The target was a STAS domain-containing protein from Planctomycetota.

Target sequence: MMSSSSGSVPVSTPTPSQSTGTSLFVNFENDGAVLIARMVGPNIGQRESEIIVQAFKAALDADRDSRHLLVDMSEVTFMNSMGIGMLVDIRSQAAGKKMNLVMGGVKAELEQLLKMVRLDKLFTICTNDKQLAKALKKR

Starting minibinder: DEKYIRFFVDILKDAGKFPKEVIDDAIEGFADYVKDKPEMRRKTLEQLKKEGIDEKLRKKFERLLN

The predicted pose of the binder on its target:
Amino acid sequence: MMSSSSGSVPVSTPTPSQSTGTSLFVNFENDGAVLIARMVGPNIGQRESEIIVQAFKAALDADRDSRHLLVDMSEVTFMNSMGIGMLVDIRSQAAGKKMNLVMGGVKAELEQLLKMVRLDKLFTICTNDKQLAKALKKR
Amino acid sequence: DEKYIRFFVDILKDAGKFPKEVIDDAIEGFADYVKDKPEMRRKTLEQLKKEGIDEKLRKKFERLLN
Repeated sequence: MMSSSSGSVPVSTPTPSQSTGTSLFVNFENDGAVLIARMVGPNIGQRESEIIVQAFKAALDADRDSRHLLVDMSEVTFMNSMGIGMLVDIRSQAAGKKMNLVMGGVKAELEQLLKMVRLDKLFTICTNDKQLAKALKKR
Repeated sequence: DEKYIRFFVDILKDAGKFPKEVIDDAIEGFADYVKDKPEMRRKTLEQLKKEGIDEKLRKKFERLLN
């Protein structure tokens, strides 16, 4: 088992993995120090949220080296309050593993929903590749 | 418009599933969003009453509209 150092080393030490897990509603893969969770759209409701939360728990327990958790929202066009509860849960899980949580690929309509209820302030939300690269560079 | 109202109302309907600060932020944020939109304001208040949203949460929202 190789642990990633958070020191001044600019190069990823572990070799990127092709895939680390698959679920009905989310697919996980590693890319260096980034654990990528690709959400399956278009809608995230109660059933999807319950399954996704369990999948994140399993993936985060298995991942020892990632410093970033990237949640790819590019397929997601809608979520309800259960999906919001899921995002809050995922944030808590990432904090418990001391991972930097970033939401990528967030569509404008979904971003507006989050902003209307000030949930956007709880997350690092990226709507383009430039913002995403910046957010992942913080680590 | 109507999907945004539904989204907010559903968050408050499930308020027990969220930290209090998330609920407080949602109320403040949506009140600010609809402050200058009389029709959305009216529809939101109507839906909050119809769905039996907790009185304390409804009153907090109402206070922020004025």

Every structure and binding outcome here was predicted by computation, and none was measured.

## Round 1

The mutations Y4P and Y33F replaced two binder tyrosines: Y4 in helix 1, against target L113 and M116, and Y33 in helix 2, against M116. Predicted binding was improved, and this design became the reference. Both replacements kept those contacts, while binder F30 shifted from M116 to V117. Shedding hydroxyls may have suited this greasy patch, though neither mutation was tested alone.

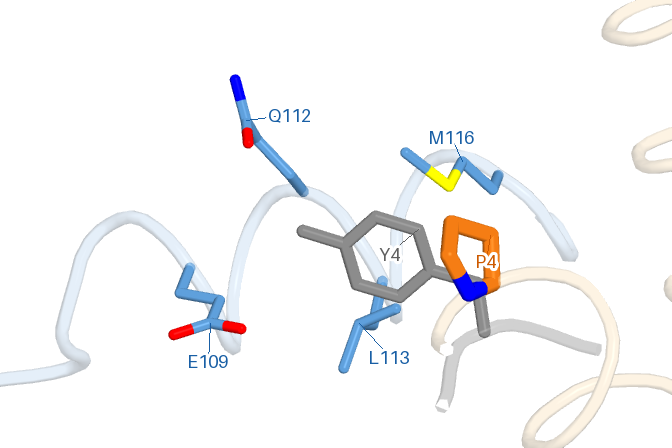
Y4P near target L113 and M116, with the old side chain gray, the new one orange and target residues blue. Dashes in these pictures mark polar contacts in a single prediction; the description keeps to bonds found in a majority of the models.

## Round 2

Next came F7I, K17H and F33M. In helix 1, F7 touched target I84, L113 and V117, and K17 touched M82; F33 lay against M116. The variant ranked far lower. M33 held on, but H17 left the interface and I7 reached only L113, suggesting that isoleucine underfilled the ring's hydrophobic site.

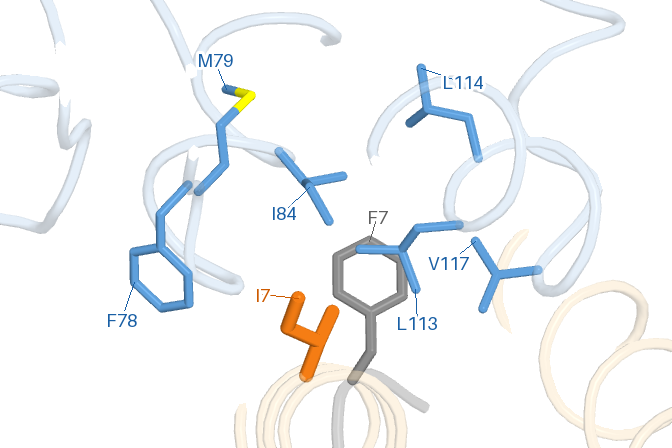
F7I among target I84, L113 and V117.

## Round 3

P4V, F7V and K17V put valine at helix 1 positions touching target L113 and M116, the I84/L113/V117 cluster, and M82, respectively. Predicted binding was sharply reduced. V4 lost L113, V7 reached only F78 and L113, and V17 lost M82. Binder K3's salt bridge to E109 also broke. Valine was probably too short to span these gaps.

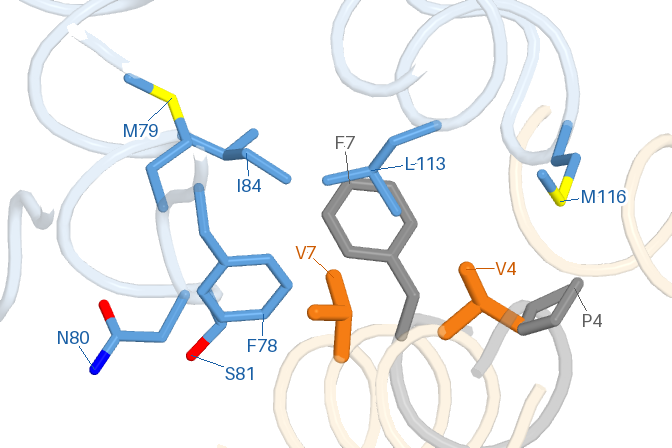
F7V and P4V near target F78, I84, L113 and M116.

## Round 4

A26G, E28K and F30I altered helix 2. A26 and F30 touched target V117, F30 hydrogen-bonded backbone to backbone with M116, and E28 paired with R118. The set was predicted to be very damaging. G26 only grazed the surface, I30 lost the backbone bond, and the E28 salt bridge disappeared. Binder D32 paired with R118 instead, but lysine facing arginine was probably a poor match.

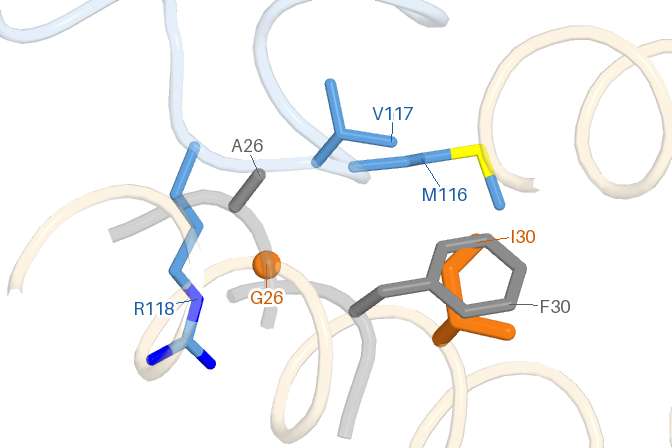
F30I and A26G beside target M116, V117 and R118.

## Round 5

D14E and K17L changed helix 1, where D14 hydrogen-bonded to target S81 and K17 rested on M82. Predicted binding was essentially unchanged, and the reference stayed. E14 touched S81 and M82 without that bond, while binder D10 began bonding to S81, perhaps compensating. L17 kept M82, suggesting that lysine's carbon chain had mattered more than its charge.

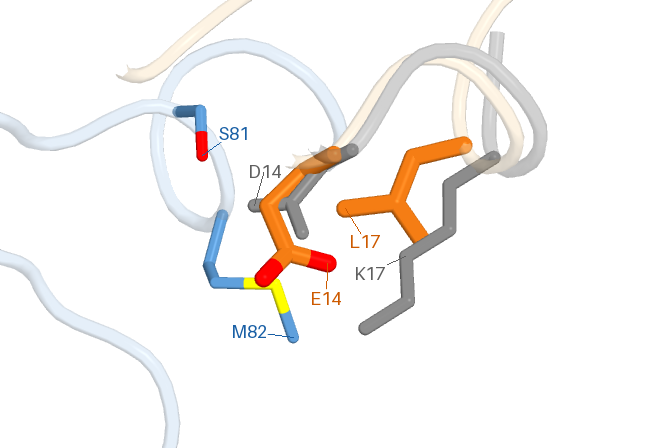
D14E and K17L beside target S81 and M82.

## Round 6

D14N revisited the S81 hydrogen bond, and F18S replaced a loop residue lying across target S81, I84 and G85. The pair was predicted to be tolerated, without displacing the reference. N14 kept the bond, S18 made no lasting contact, and binder D10 again bonded to S81. Either the ring contributed little or the new bonds offset its loss.

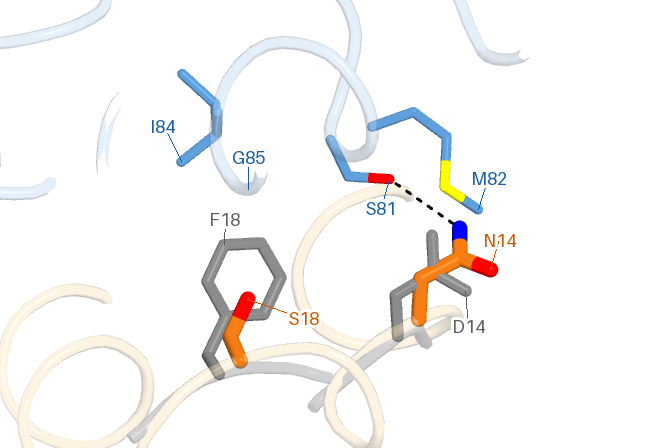
D14N and F18S near target S81, M82, I84 and G85.

## Round 7

K3S and D25E followed. K3, in helix 1, formed a salt bridge with target E109 and touched L113; D25, in helix 2, only brushed V117 and R118. This design ranked lower. E25 reached R118, but S3 disengaged and binder P4 lost L113. Removing the charge pair plausibly loosened the start of helix 1.

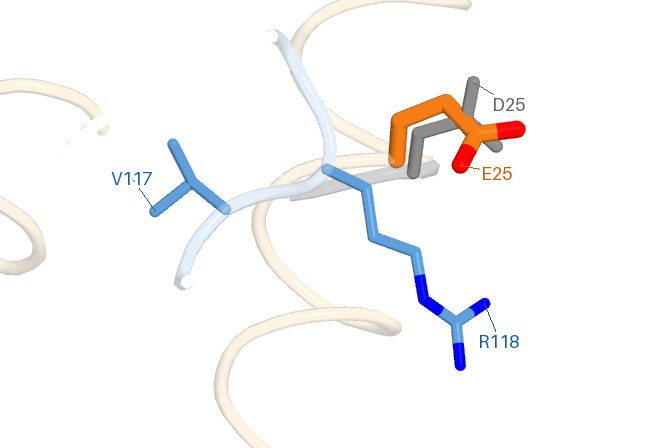
D25E beside target V117 and R118.

## Round 8

This round combined L12A, F30Y and K59R. L12 in helix 1 and K59 in helix 4 lay outside the interface, while F30 touched target V117 and bonded to M116's backbone. The combination was computed to be favorable and became the reference. Y30 kept the bond and settled against M116. Binder F7 also gained M116, and D10 bonded to S81's side chain and backbone, although P4 lost L113. Better enclosure of M116 may have helped, but indirect effects from A12 or R59, both still without target contacts, remained possible.

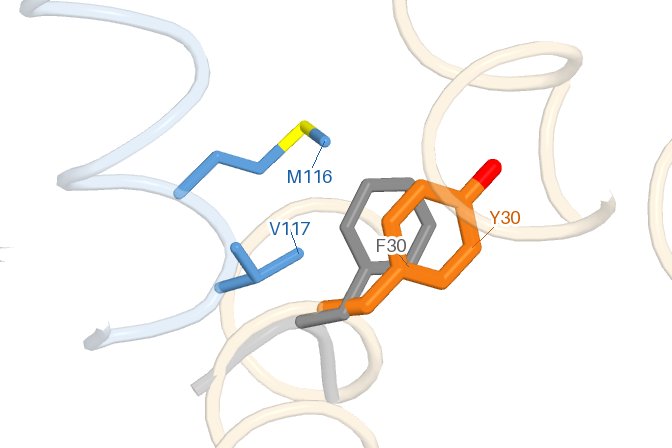
F30Y beside target M116 and V117.

## Round 9

P4Y and Y30F restored the starting residues at two positions touching target M116. The reversal was expected to hurt badly. Y4 added L113 and F30 kept its contacts, yet binder D10 lost S81. The local contacts did not explain so large a drop.

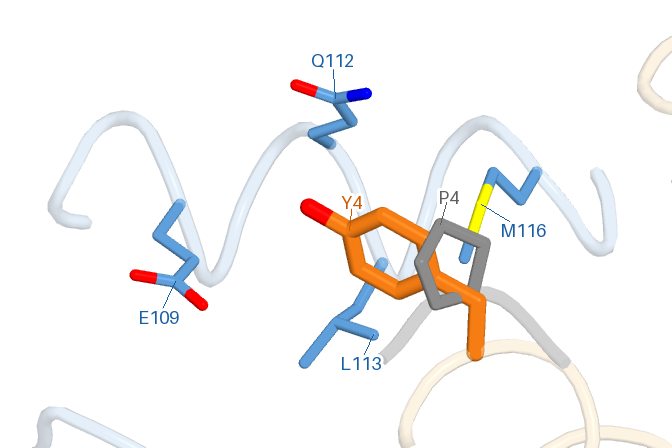
P4Y near target E109, L113 and M116.

## Round 10

P19V changed a loop proline resting on target V88, and A26L enlarged an alanine facing V117. Predicted binding was greatly reduced. V19 lost V88, which binder V22 picked up, and L26 reached L119 as well as V117. The loop may have needed proline's rigidity, or leucine may have crowded a close approach.

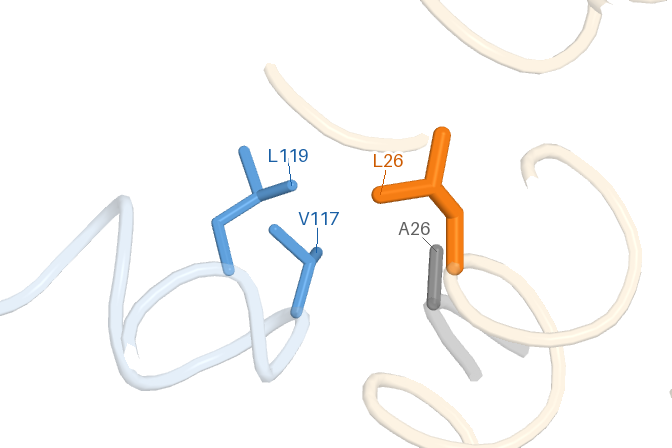
A26L beside target V117 and L119.

## Round 11

In helix 2, D32N neutralized a residue skimming target R118, and F33M replaced a ring against M116. The pair was computed to be unfavorable. Both kept similar contacts, though binder P19 lost V88. Weaker attraction to the arginine, or a floppier partner for M116, could have been responsible.

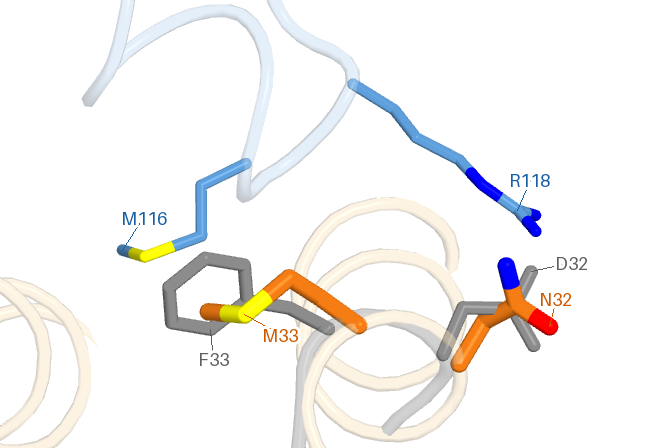
F33M and D32N near target M116 and R118.

## Round 12

F7W, F8W and D10E enlarged helix 1 residues. F7 contacted target I84, L113, M116 and V117, F8 grazed V117, and D10 bonded to S81. The design ranked lower. W7 kept its neighbors and bonded to M79's backbone, and W8 leaned on V117. However, E10 lost the S81 bonds and binder I11 lost V117, so the added bulk may have displaced useful contacts.

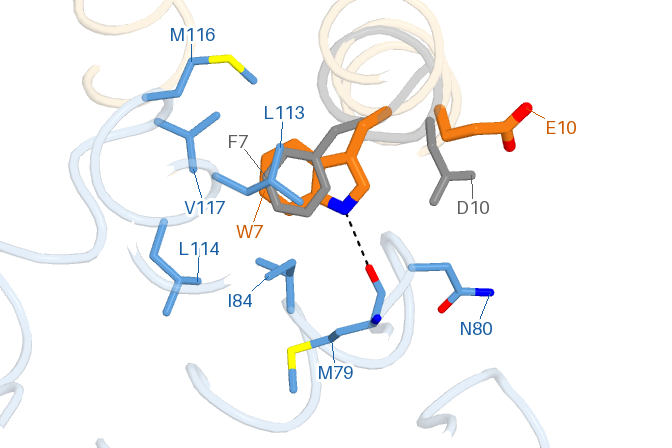
F7W and D10E near target M79, I84, L113, M116 and V117.

## Round 13

F18Y, A26V and Y30F changed residues touching target S81/I84/G85, V117 and M116, respectively. They were predicted to be highly damaging. Y18 bonded to S81's backbone and V26 added L119, but F30 lost its M116 backbone bond and binder D10 lost its S81 bonds. A larger residue 26 may have pushed helix 2 out of position.

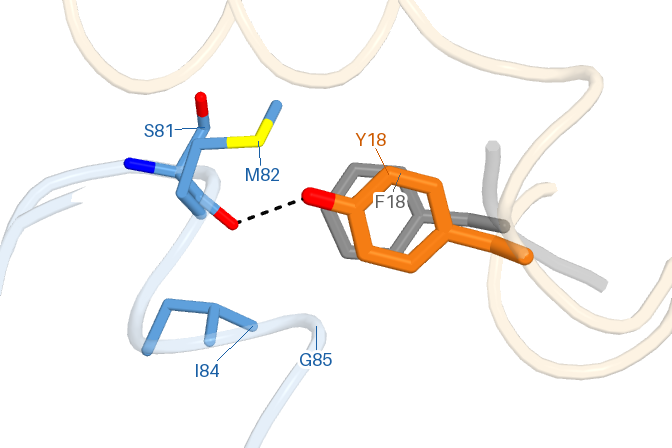
F18Y near target S81, I84 and G85.

## Round 14

F7M replaced the ring in the target's hydrophobic cluster, and E28D shortened the partner of R118. Predicted binding was much reduced. M7 lost V117, D28 made no salt bridge, and binder D10 left S81. Both positions seemed to need their original shape or reach.

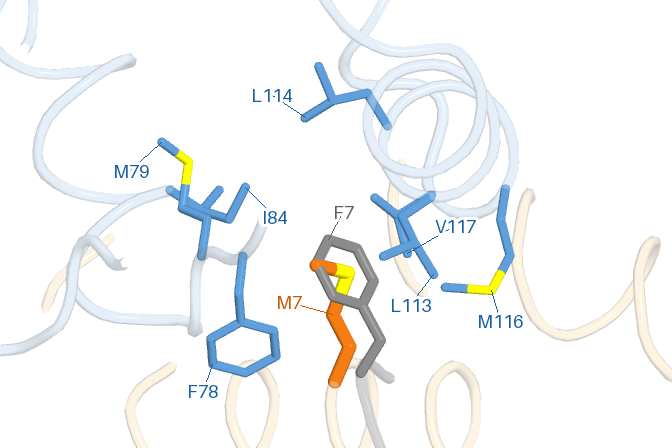
F7M among target I84, L113, M116 and V117.

## Round 15

F8N, I11V and D14A trimmed helix 1, where F8 brushed target V117, I11 pressed against it and D14 bonded to S81. The variant ranked far lower. It could not be placed reliably on the target, leaving new contacts unknown. Removing hydrophobic bulk may have weakened both the interface and the binder's fold.

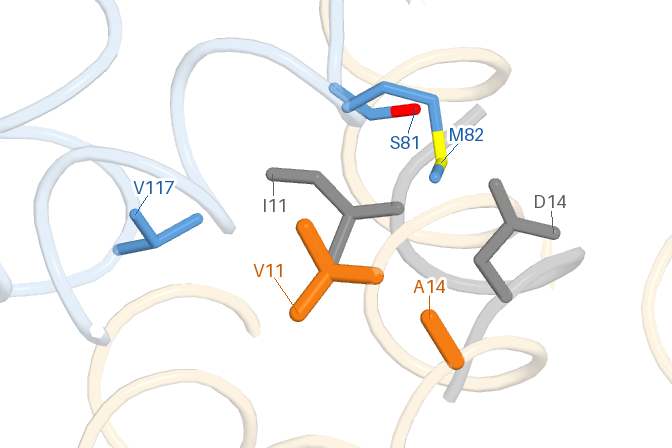
I11V and D14A near target S81, M82 and V117.

## Round 16

F7M, D14Y and F33I changed the contacts with the target's hydrophobic cluster, S81 and M116, respectively. These were expected to hurt severely. No dependable binding arrangement emerged, so any explanation was tentative, but giving up both phenylalanines may have cost too much packing.

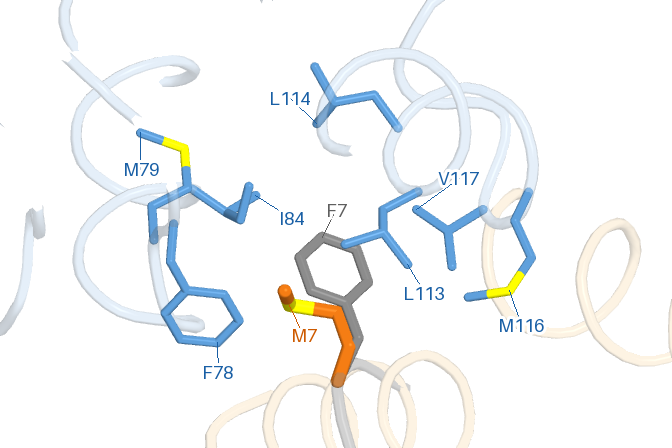
F7M near target I84, L113, M116 and V117, with the variant overlaid on the earlier design's pose.

## Round 17

K3G, D32Y and F33L replaced the partner of target E109, an acid near R118 and a ring against M116. The set was computed to be strongly unfavorable. Its position on the target was uncertain; removing charges that complemented the target was one possible cause.

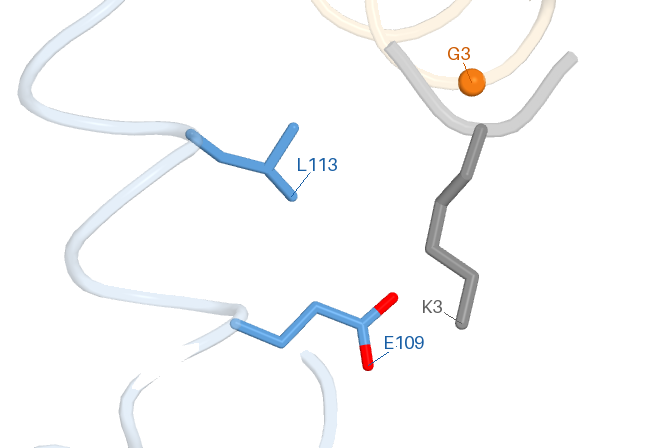
K3G near target E109 and L113.

## Round 18

P4Y and D25Y introduced tyrosines where P4 touched target M116 and D25 formed a salt bridge with K121. Predicted binding was reduced. Y4 added L113 and Y25 spread over R118, K121 and L122, but the salt bridge and binder D10's S81 bonds vanished. Broader contact apparently did not repay those polar losses.

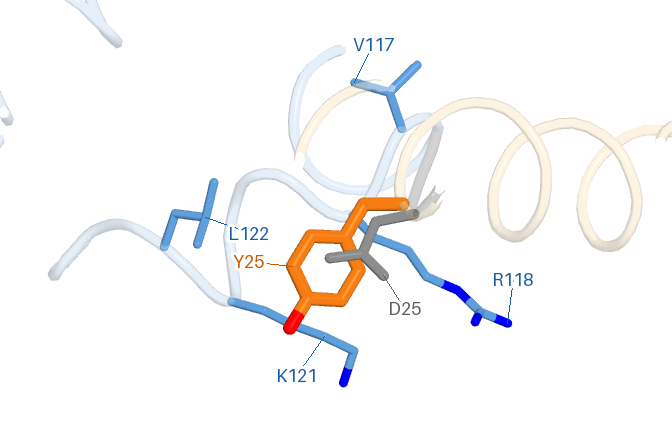
D25Y near target R118, K121 and L122.

## Round 19

F7Y, D14F and A26V altered residues facing the target's hydrophobic cluster, S81 and V117, respectively. The design ranked far lower. Its placement was too uncertain to read contacts, though a buried hydroxyl, a lost hydrogen bond or crowding could each have contributed.

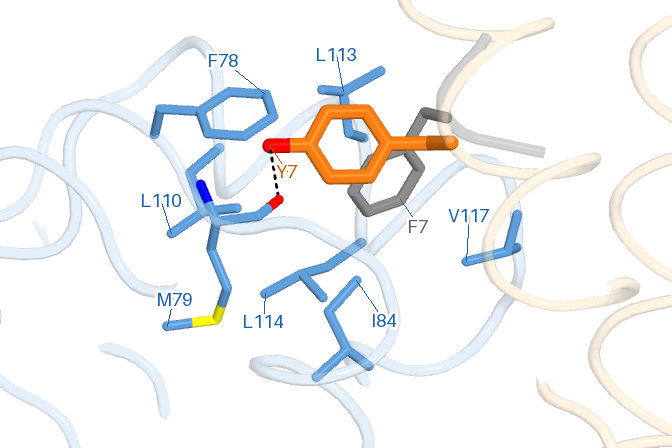
F7Y among target I84, L113 and V117.

## The final design

The round 8 design, carrying Y4P, L12A, F30Y, Y33F and K59R, was the best overall. It ranked far higher than the start, with a confidently predicted interface.

Final sequence: DEKPIRFFVDIAKDAGKFPKEVIDDAIEGYADFVKDKPEMRRKTLEQLKKEGIDEKLRRKFERLLN

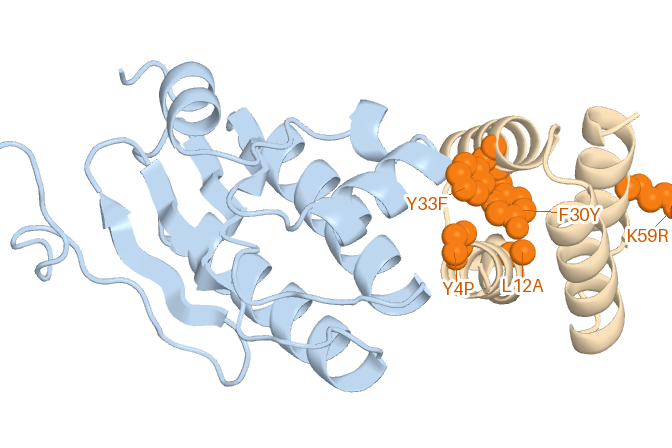
The final complex, with the target pale blue, the binder pale orange and side chains differing from the start as orange spheres.

## What the target wanted

The predictions favored a hydrophobic core over target I84, L113, M116 and V117: phenylalanine at binder position 7, isoleucine at 11 and a small alanine at 26, with P4, Y30 and F33 around M116. At the rim, they favored K3 opposite E109, D25 opposite K121, E28 opposite R118 and P19 against V88. Near target S81, they favored aspartate at 10 and a polar residue at 14, while positions 17 and 18 allowed some variation.

Because mutations always came in groups, individual preferences remained inferences. Still, the predictions argued against replacing F7 or F33, resizing A26, breaking the rim's salt bridges, or adding bulk merely to touch more of the target.